How do you hold on to a surface where charged and greasy side chains sit shoulder to shoulder? That was the problem posed by this site on histone H1 from Actinomycetota, or possibly one domain of it. Its helices offered acids, long basic side chains and a hydrophobic patch, with a short loop alongside.

Here is the target: MTGRADEIVERLSVISDEIADLAIDSIREALRSGATARPAAEKRLTQARRAVEKAVDLLRGVEDEAANNG

And the starting nanobody, numbered sequentially along its chain: QVQLVESGGGLAQAGGSLRLSCAASGRITSDDLMAWFRQPPGKEREFVAAGLWGGPAKYYADSVKGRFTISRDNAKNTVYLQMNSLKPEDTAVYYCAAVDLGDDDVDPLFTYWGQGTQVTVSS

Structure prediction before any mutation:
């Protein structure tokens, strides 16, 4: 057994963290320039990160359902 | 609605350490960005540190990098600022702030603010 779902979850989690770093970089630039509004780039990056986190949640849910003999 | 309450401020000597706490009440999600700001006497409020609630992403102002660490305790809904190697220049009122990055309709970079806690560093 390869544990491929666990490996995929781990890789997606790393990608999610990398996207979060990009969003934080956008916020850092906004703070450095004195902006008080969220940058459009940050909003899109946050949406992308949330989509990856949803994929992670779905993959974990597959393991939960496999454990249920219903 | 999120309410933020800072604590842990006080008097420290140069070279010393303090840990600030920011207890959040209300809903905190993985999309919340938590931050610390400070306002030195007679100066404008300035950014100190930020961290995403749902992951390891963090950012520090250059003036505190290597000396201050932002962290969290999920069970307590609390964000910390560990302040080491304190300098008199770190004297300020420290504020905790938050924004729900997951809400596309939120335009201000930070929407929730605490009351502040005073940190005084003597030589």
């Amino acid at each position: 057994m390869t544990g491929r779902a666990d490996e995929i979850v781990e890789r997606l989690s790393v990608i999610s963290d990398e996207i979060a770093d990009l969003a934080i970089d956008s916020i850092r630039e906004a703070l450095r320039s004195g902006a008080t509004a969220r940058p459009a780039a940050e909003k899109r990056l946050t949406q992308a990160r949330r989509a990856v986190e949803k994929a992670v949640d779905l993959l974990r849910g597959v393991e939960d359902e496999a454990a249920n003999n219903g | 609605q999120v309410q933020l309450v800072e604590s842990g401020g006080g008097l420290a000597q140069a070279g010393g350490s303090l840990r600030l706490s920011c207890a959040a009440s209300g809903r905190i999600t993985s999309d919340d960005l938590m931050a610390w700001f400070r306002q030195p006497p007679g100066k404008e409020r300035e950014f100190v540190a930020a961290g995403l609630w749902g992951g390891p992403a963090k950012y520090y102002a250059d003036s505190v990098k290597g000396r201050f660490t932002i962290s969290r305790d999920n069970a307590k809904n609390t964000v910390y600022l560990q302040m080491n190697s304190l300098k008199p220049e770190d004297t300020a009122v420290y504020y905790c702030a938050a924004v729900d990055l997951g809400d596309d309709d939120v335009d201000p970079l930070f929407t929730y603010w605490g009351q502040g806690t005073q940190v005084t560093v003597s030589s």

Every structure and outcome you will hear about came from computer modelling, and none was measured. A script chose the mutations, making each mutant from the best design so far, which I'll call the template.

At the outset, the nanobody's CDR3 lay against the target's Ile27, Leu31 and the loop around Arg38. CDR2 reached Asp17, Ala20 and Arg28, while CDR1 met Arg49 and Arg50.

## Mutant 1: S30M

Ser30, in CDR1, only grazed the target's Arg49. The predicted verdict on S30M was a neutral change, so the template stayed. Methionine rested against Arg49 and Glu53, but the binder's Asp31 lost its salt bridge to Arg49. Gains and losses may simply have cancelled.

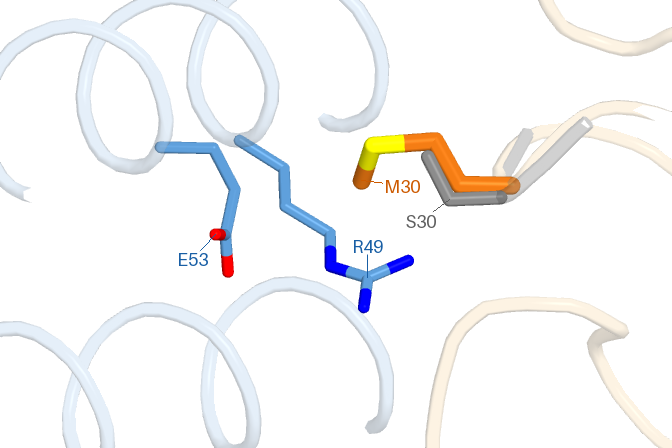
S30M beside the target's Arg49 and Glu53, with the old side chain gray, the new one orange and target residues blue. These views use one predicted model apiece and draw its polar contacts as dashes; the text follows the consensus of the predictions, so the two can differ.

## Mutant 2: L52Y

Leu52, in CDR2, leaned on the target's Arg49. Against the template, L52Y lost on predicted affinity. The model could not place this mutant reliably, so I can only suggest that a rigid ring was too bulky for the space leucine occupied.

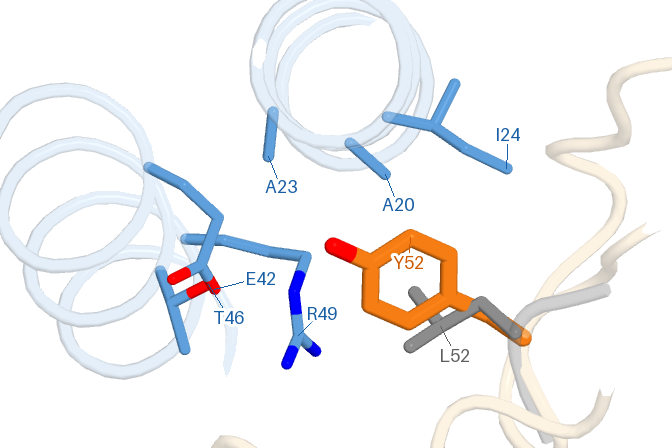
L52Y with the target's Ala20, Ala23, Ile24, Glu42, Thr46 and Arg49.

## Mutant 3: L101W

In CDR3, Leu101 touched the target's Ile27 and Arg38, hydrogen-bonding to the latter through its backbone. L101W appeared to impair predicted binding severely. No dependable arrangement of the complex emerged. Perhaps this spot suited leucine's particular shape and could not accommodate an indole.

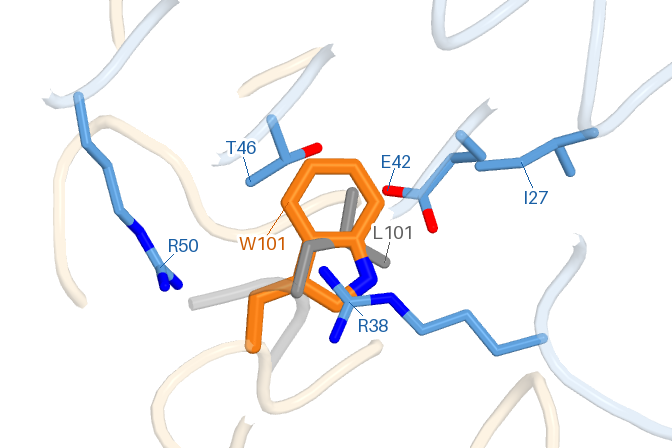
L101W among the target's Ile27, Arg38, Glu42, Thr46 and Arg50.

## Mutant 4: Y59D

Tyr59, in CDR2, lay against the target's Arg28. Now, with Y59D, predicted binding got better, and this became the template. Aspartate formed a salt bridge with Arg28, which also gained packing from the binder's Phe47 and a hydrogen bond from the backbone of Tyr60. Pairing with that positive charge apparently outweighed sitting near the target's negative Asp25.

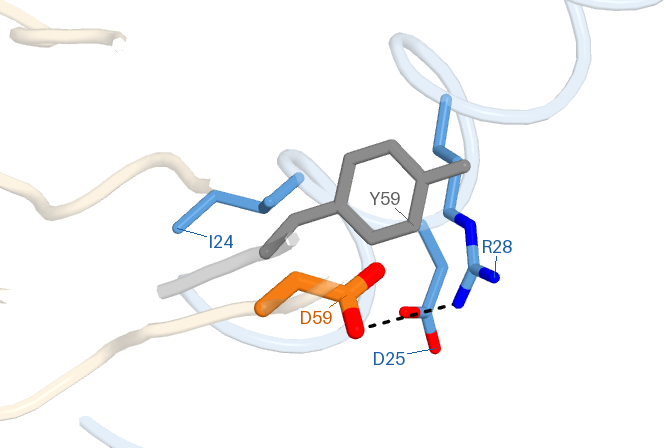
Y59D with the target's Ile24, Asp25 and Arg28.

## Mutant 5: L101M

In the new template, Leu101 still touched the target's Ile27 and kept its backbone bond to Arg38. L101M came out as a predicted setback. Methionine preserved that bond but packed against Arg38 and Glu42 instead of Ile27, and the binder's Asp31 lost its salt bridge to Arg50. With tryptophan also faring poorly, I would infer that leucine's compact, branched shape mattered beyond mere greasiness.

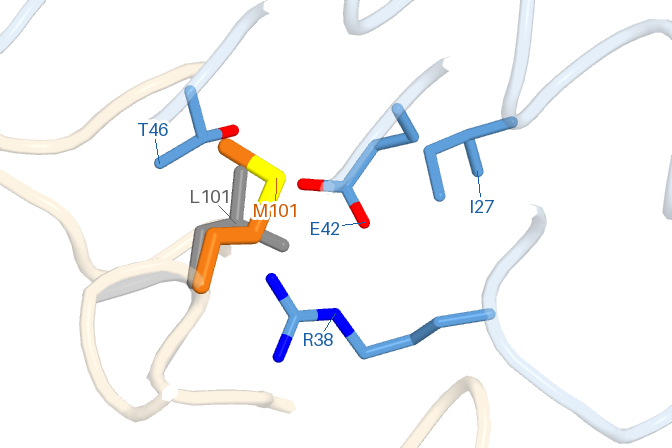
L101M with the target's Ile27, Arg38, Glu42 and Thr46.

## Mutant 6: F110I

Phe110, in CDR3, just brushed the target's Ile27 and Leu31. Set against the template, F110I lost heavily on computed affinity, and its position on the target became uncertain. Such light contacts hardly explain that. The phenyl ring may have been supporting the shape of CDR3.

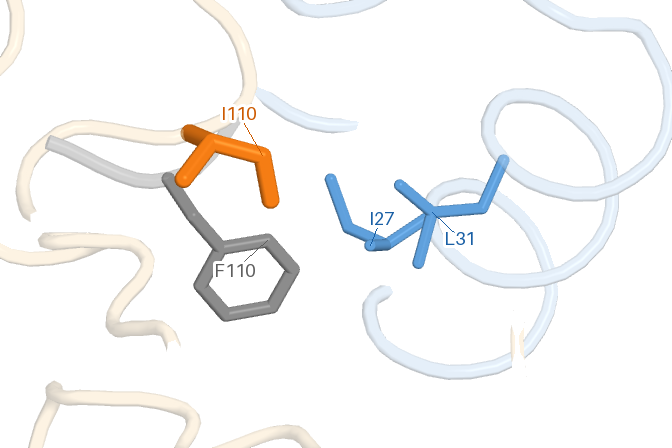
F110I near the target's Ile27 and Leu31.

## Mutant 7: D32Y, V106A and L109I

Asp32, in CDR1, had no lasting contact with the target. In CDR3, Val106 bonded to the target's Arg38 through its backbone, while Leu109 covered Ile27, Leu31 and the loop from Thr36 to Arg38. Together, D32Y, V106A and L109I appeared to improve modelled binding, and all were carried forward.

Tyr32 made no lasting contact either, and Ala106 only skimmed Arg38. Ile109 let go of Ile27 but kept the other contacts, including a backbone-to-backbone hydrogen bond with Thr36. The binder's Asp107 gained packing on Ala37 but lost its bonds to Arg38 and Lys43. These contacts don't account for the gain, and no single mutation can claim it.

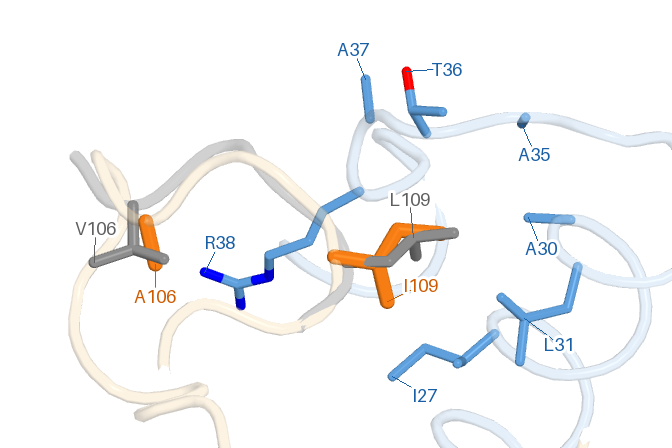
L109I and V106A with the target's Ile27, Ala30, Leu31 and loop residues Ala35 to Arg38.

## Mutant 8: K58R, G102Y and D103Y

Lys58, in CDR2, sat at the fringe of the target's Asp21 and Ile24. In CDR3, the backbones of Gly102 and Asp103 bonded to Arg50 and Arg38, respectively. When it came to K58R, G102Y and D103Y together, predicted binding got much worse.

Arg58 remained peripheral, Tyr102 traded its hydrogen bond for packing on Arg50, and Tyr103 had no stable contact. The binder's Asp104 also lost its bonds to Lys43 and Gln47. Replacing a flexible glycine and an acid with rings may have distorted CDR3, though the individual effects cannot be separated.

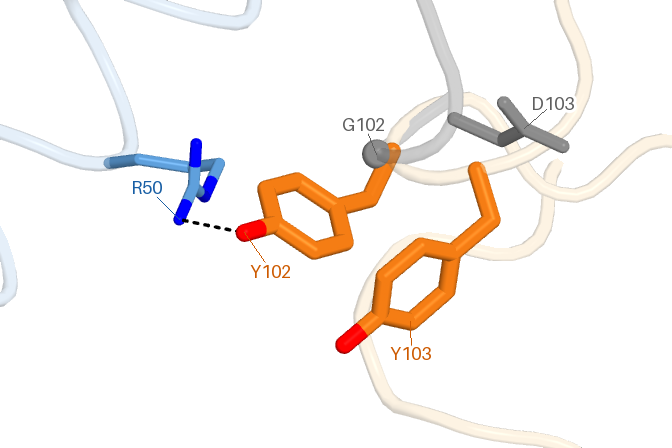
G102Y and D103Y with the target's Arg50.

## Mutant 9: D100E

Asp100, in CDR3, made only glancing contact with the target's Arg38. The computed verdict on D100E was an improvement, giving us a new template. Glutamate was just as marginal, but other contacts shifted. The binder's Val99 now packed against Arg38, Leu101 reached Glu42, and Gly54 bonded to Arg49, while some CDR3 backbone bonds disappeared. The longer side chain probably acted indirectly, by reseating the loop.

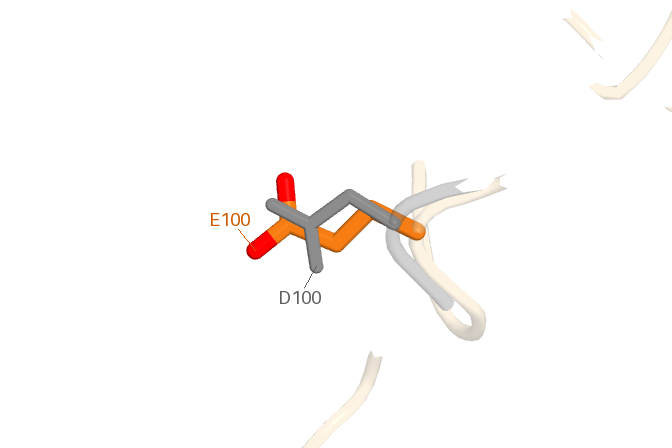
D100E, with no target residue close enough to be drawn.

## Mutant 10: K58L

Lys58 still scarcely met the target's Asp21 and Ile24. Compared with the template, K58L lost on expected affinity. Leucine came no closer, and the bond between the binder's Gly54 and the target's Arg49 disappeared. The residue's own contacts leave this result unexplained.

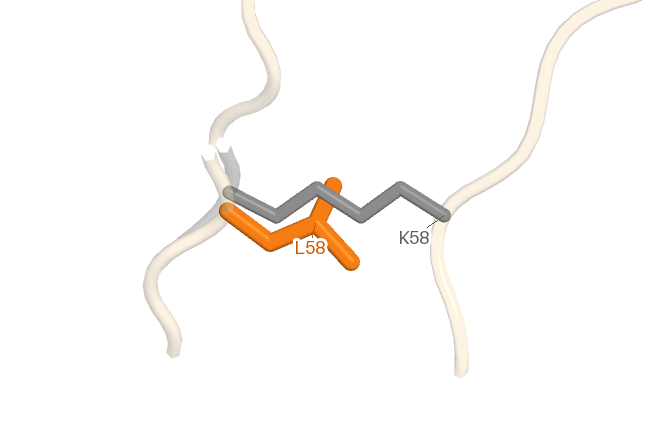
K58L, with no target residue near enough to show.

## Mutant 11: V99T

Val99, at the start of CDR3, rested against the target's Arg38. V99T appeared to weaken predicted binding. Threonine did make a hydrogen bond to Arg38, but the backbones of the binder's Asp105 and Pro108 lost theirs. So the added hydroxyl may have upset a network that a nonpolar valine left intact.

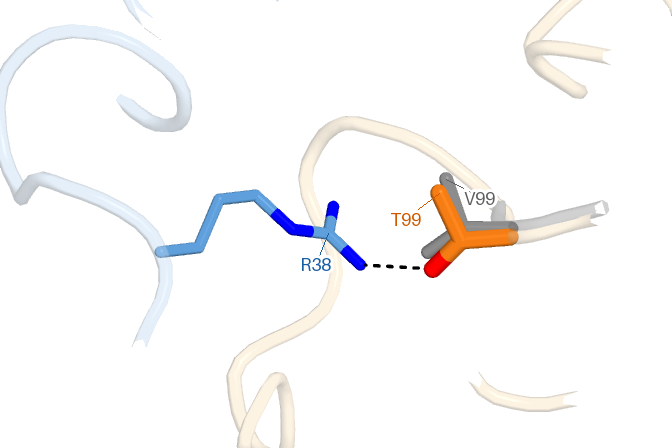
V99T beside the target's Arg38.

## Mutant 12: A57S, L101Y and F110Y

Ala57, in CDR2, touched the target's Ala20. Leu101 now lay against Glu42 and Thr46 with a backbone bond to Arg50, and Phe110 packed against Ile27. With A57S, L101Y and F110Y combined, computed binding got far worse. The model found no trustworthy placement. Each mutation added a hydroxyl at a packing position, and Tyr101 added bulk too, but we cannot tell which mattered.

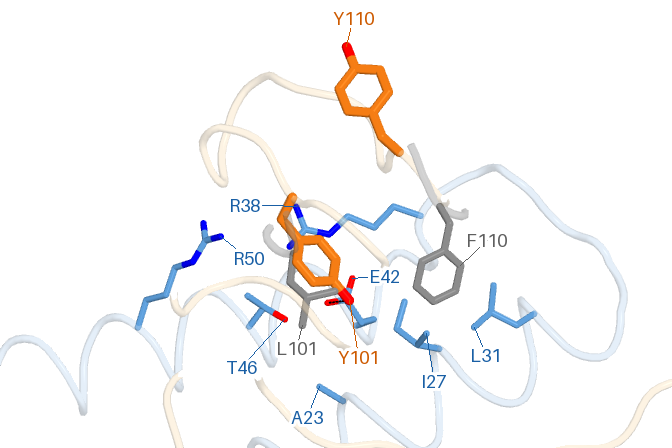
L101Y and F110Y with target residues including Ile27, Leu31, Arg38, Glu42 and Thr46.

## Mutant 13: I109M

Ile109 spanned the target's Ala30, Leu31 and Thr36 to Arg38, with backbone bonds to Thr36 and Arg38. In summary, I109M was predicted to be neutral, and isoleucine stayed. Methionine kept all of this and also reached Ile27 and Ala35, but the binder's Phe110 came off Ile27, and Asp107 off Thr36. The extra reach seems merely to have redistributed the packing.

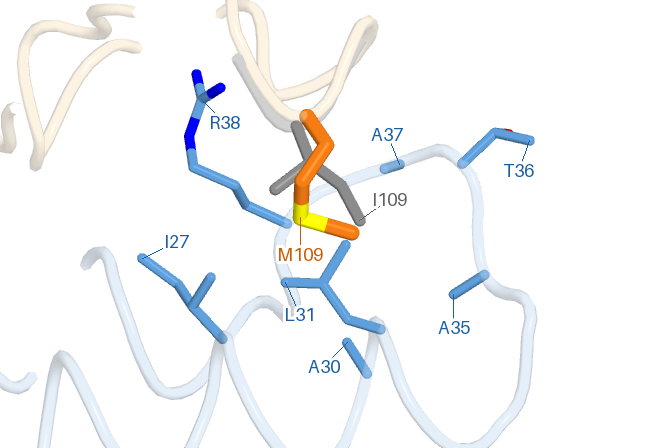
I109M against the target's Ile27, Ala30, Leu31 and Ala35 to Arg38.

## Mutant 14: P108D

Pro108, in CDR3, hydrogen-bonded to the target's Arg38 through its backbone. Against the template, P108D lost on modelled affinity. You might expect an acid to pair with that arginine, but aspartate hardly reached Arg38 or Thr36, and the binder's Ala106 lost its hold on Arg38. Proline's ring had probably been keeping this stretch of backbone in position.

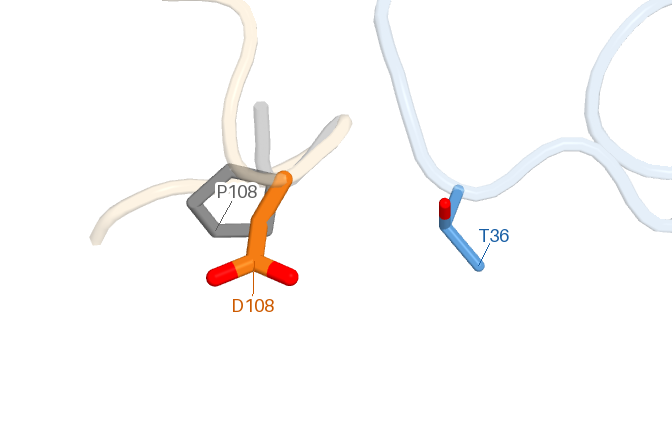
P108D near the target's Thr36.

## Mutant 15: D105A

Asp105, also in CDR3, used its backbone to bond to the target's Arg38. D105A appeared to have no real effect on predicted binding, so it was not kept. Alanine made the same bond and nothing else moved in the contacts, suggesting that the carboxylate was dispensable.

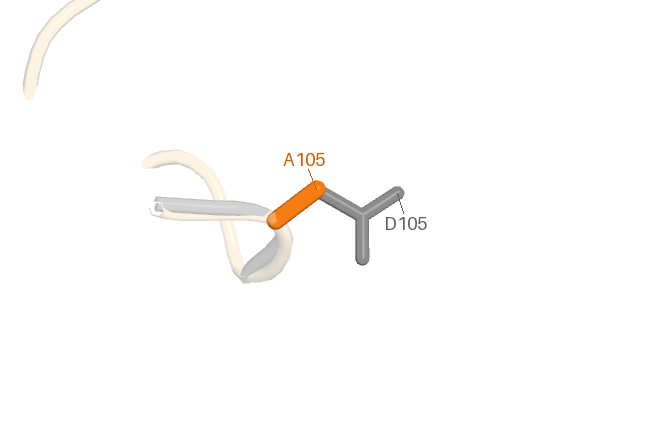
D105A, with no target residue close enough to appear.

## Mutant 16: D103N

Asp103 by now only skirted the target's Arg38 and Lys43. As for D103N, expected binding stayed about where it was, and so did the template. Asparagine was equally peripheral, though the binder's Gly54 lost its bond to Arg49. With no salt bridge to break, removing this charge presumably cost little.

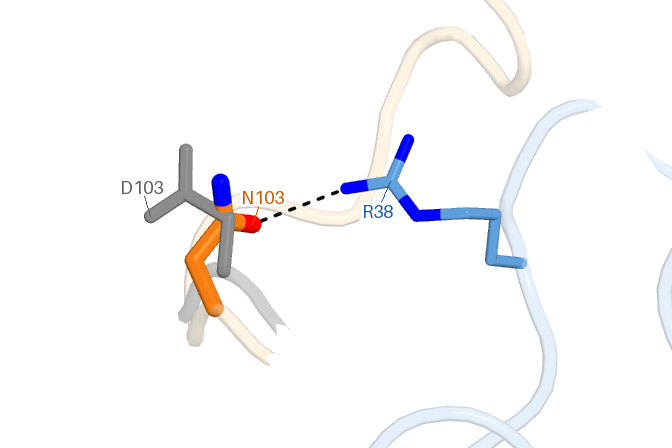
D103N near the target's Arg38.

## Mutant 17: D59Y, A106V and I109L

Asp59 held its salt bridge with the target's Arg28, Ala106 packed against Arg38 and bonded to its backbone, and Ile109 covered Ala30, Leu31 and the adjoining loop. D59Y, A106V and I109L restored the starting residues at these positions. The predicted verdict was a large setback.

Tyr59 touched Ile24 and Arg28 without a salt bridge, and the binder's Phe47 left Arg28. Val106 kept alanine's contacts, while Leu109 gave up packing on Ala30, Thr36 and Ala37. The lost charge pair probably contributed, since Y59D had helped on its own, but the rest cannot be apportioned.

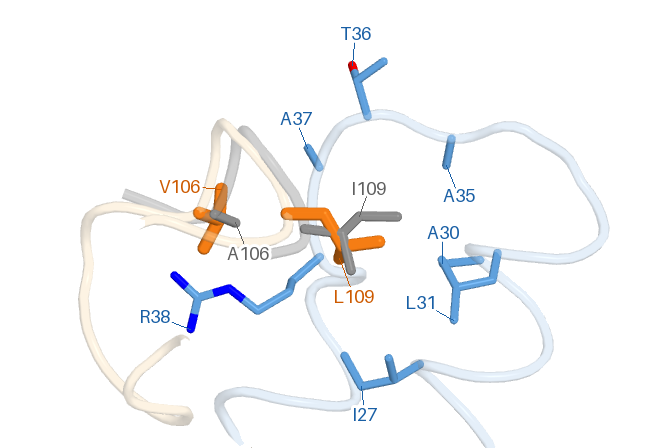
I109L and A106V with the target's Ile27, Ala30, Leu31 and Ala35 to Arg38.

## What the target asked for

The best design was mutant 9, carrying D32Y, Y59D, D100E, V106A and L109I. It was predicted to bind far better than the starting nanobody, and its interface was modelled with confidence.

Here is its sequence: QVQLVESGGGLAQAGGSLRLSCAASGRITSDYLMAWFRQPPGKEREFVAAGLWGGPAKDYADSVKGRFTISRDNAKNTVYLQMNSLKPEDTAVYYCAAVELGDDDADPIFTYWGQGTQVTVSS

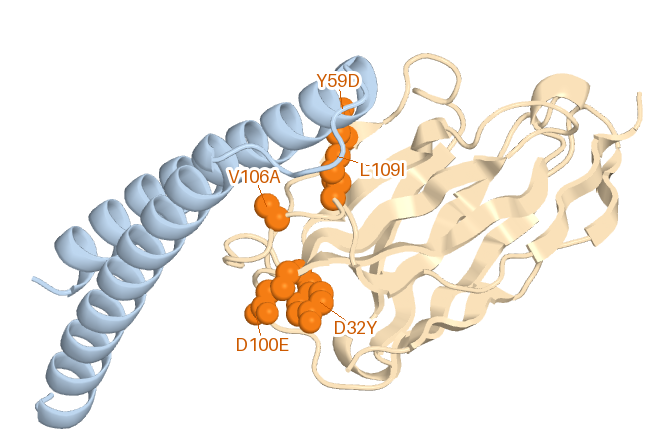
The final complex, with the target pale blue, the binder pale orange and side chains that differ from the start as orange spheres.

So what did the predictions favor? On the helices, they favored acids placed to pair directly with basic residues, most clearly the binder's Asp59 with the target's Arg28. The final model also paired Asp31 with Arg49 and Arg50, and Asp104 with Lys43. The unpaired charges at binder positions 103 and 105 seemed optional.

Over the target's Ile27, Leu31 and neighboring loop, they favored hydrophobic cover from isoleucine or methionine at binder position 109 and phenylalanine at 110. The target's Arg38 was held largely by CDR3 backbone, with valine preferred at 99, proline at 108 and, probably indirectly, glutamate at 100.

Finally, they favored keeping leucine at binder positions 52 and 101 and lysine at 58. The things to avoid were bulky rings in place of those leucines, and polar replacements for Val99 or Pro108, which were accompanied by lost backbone bonds to the target's Arg38.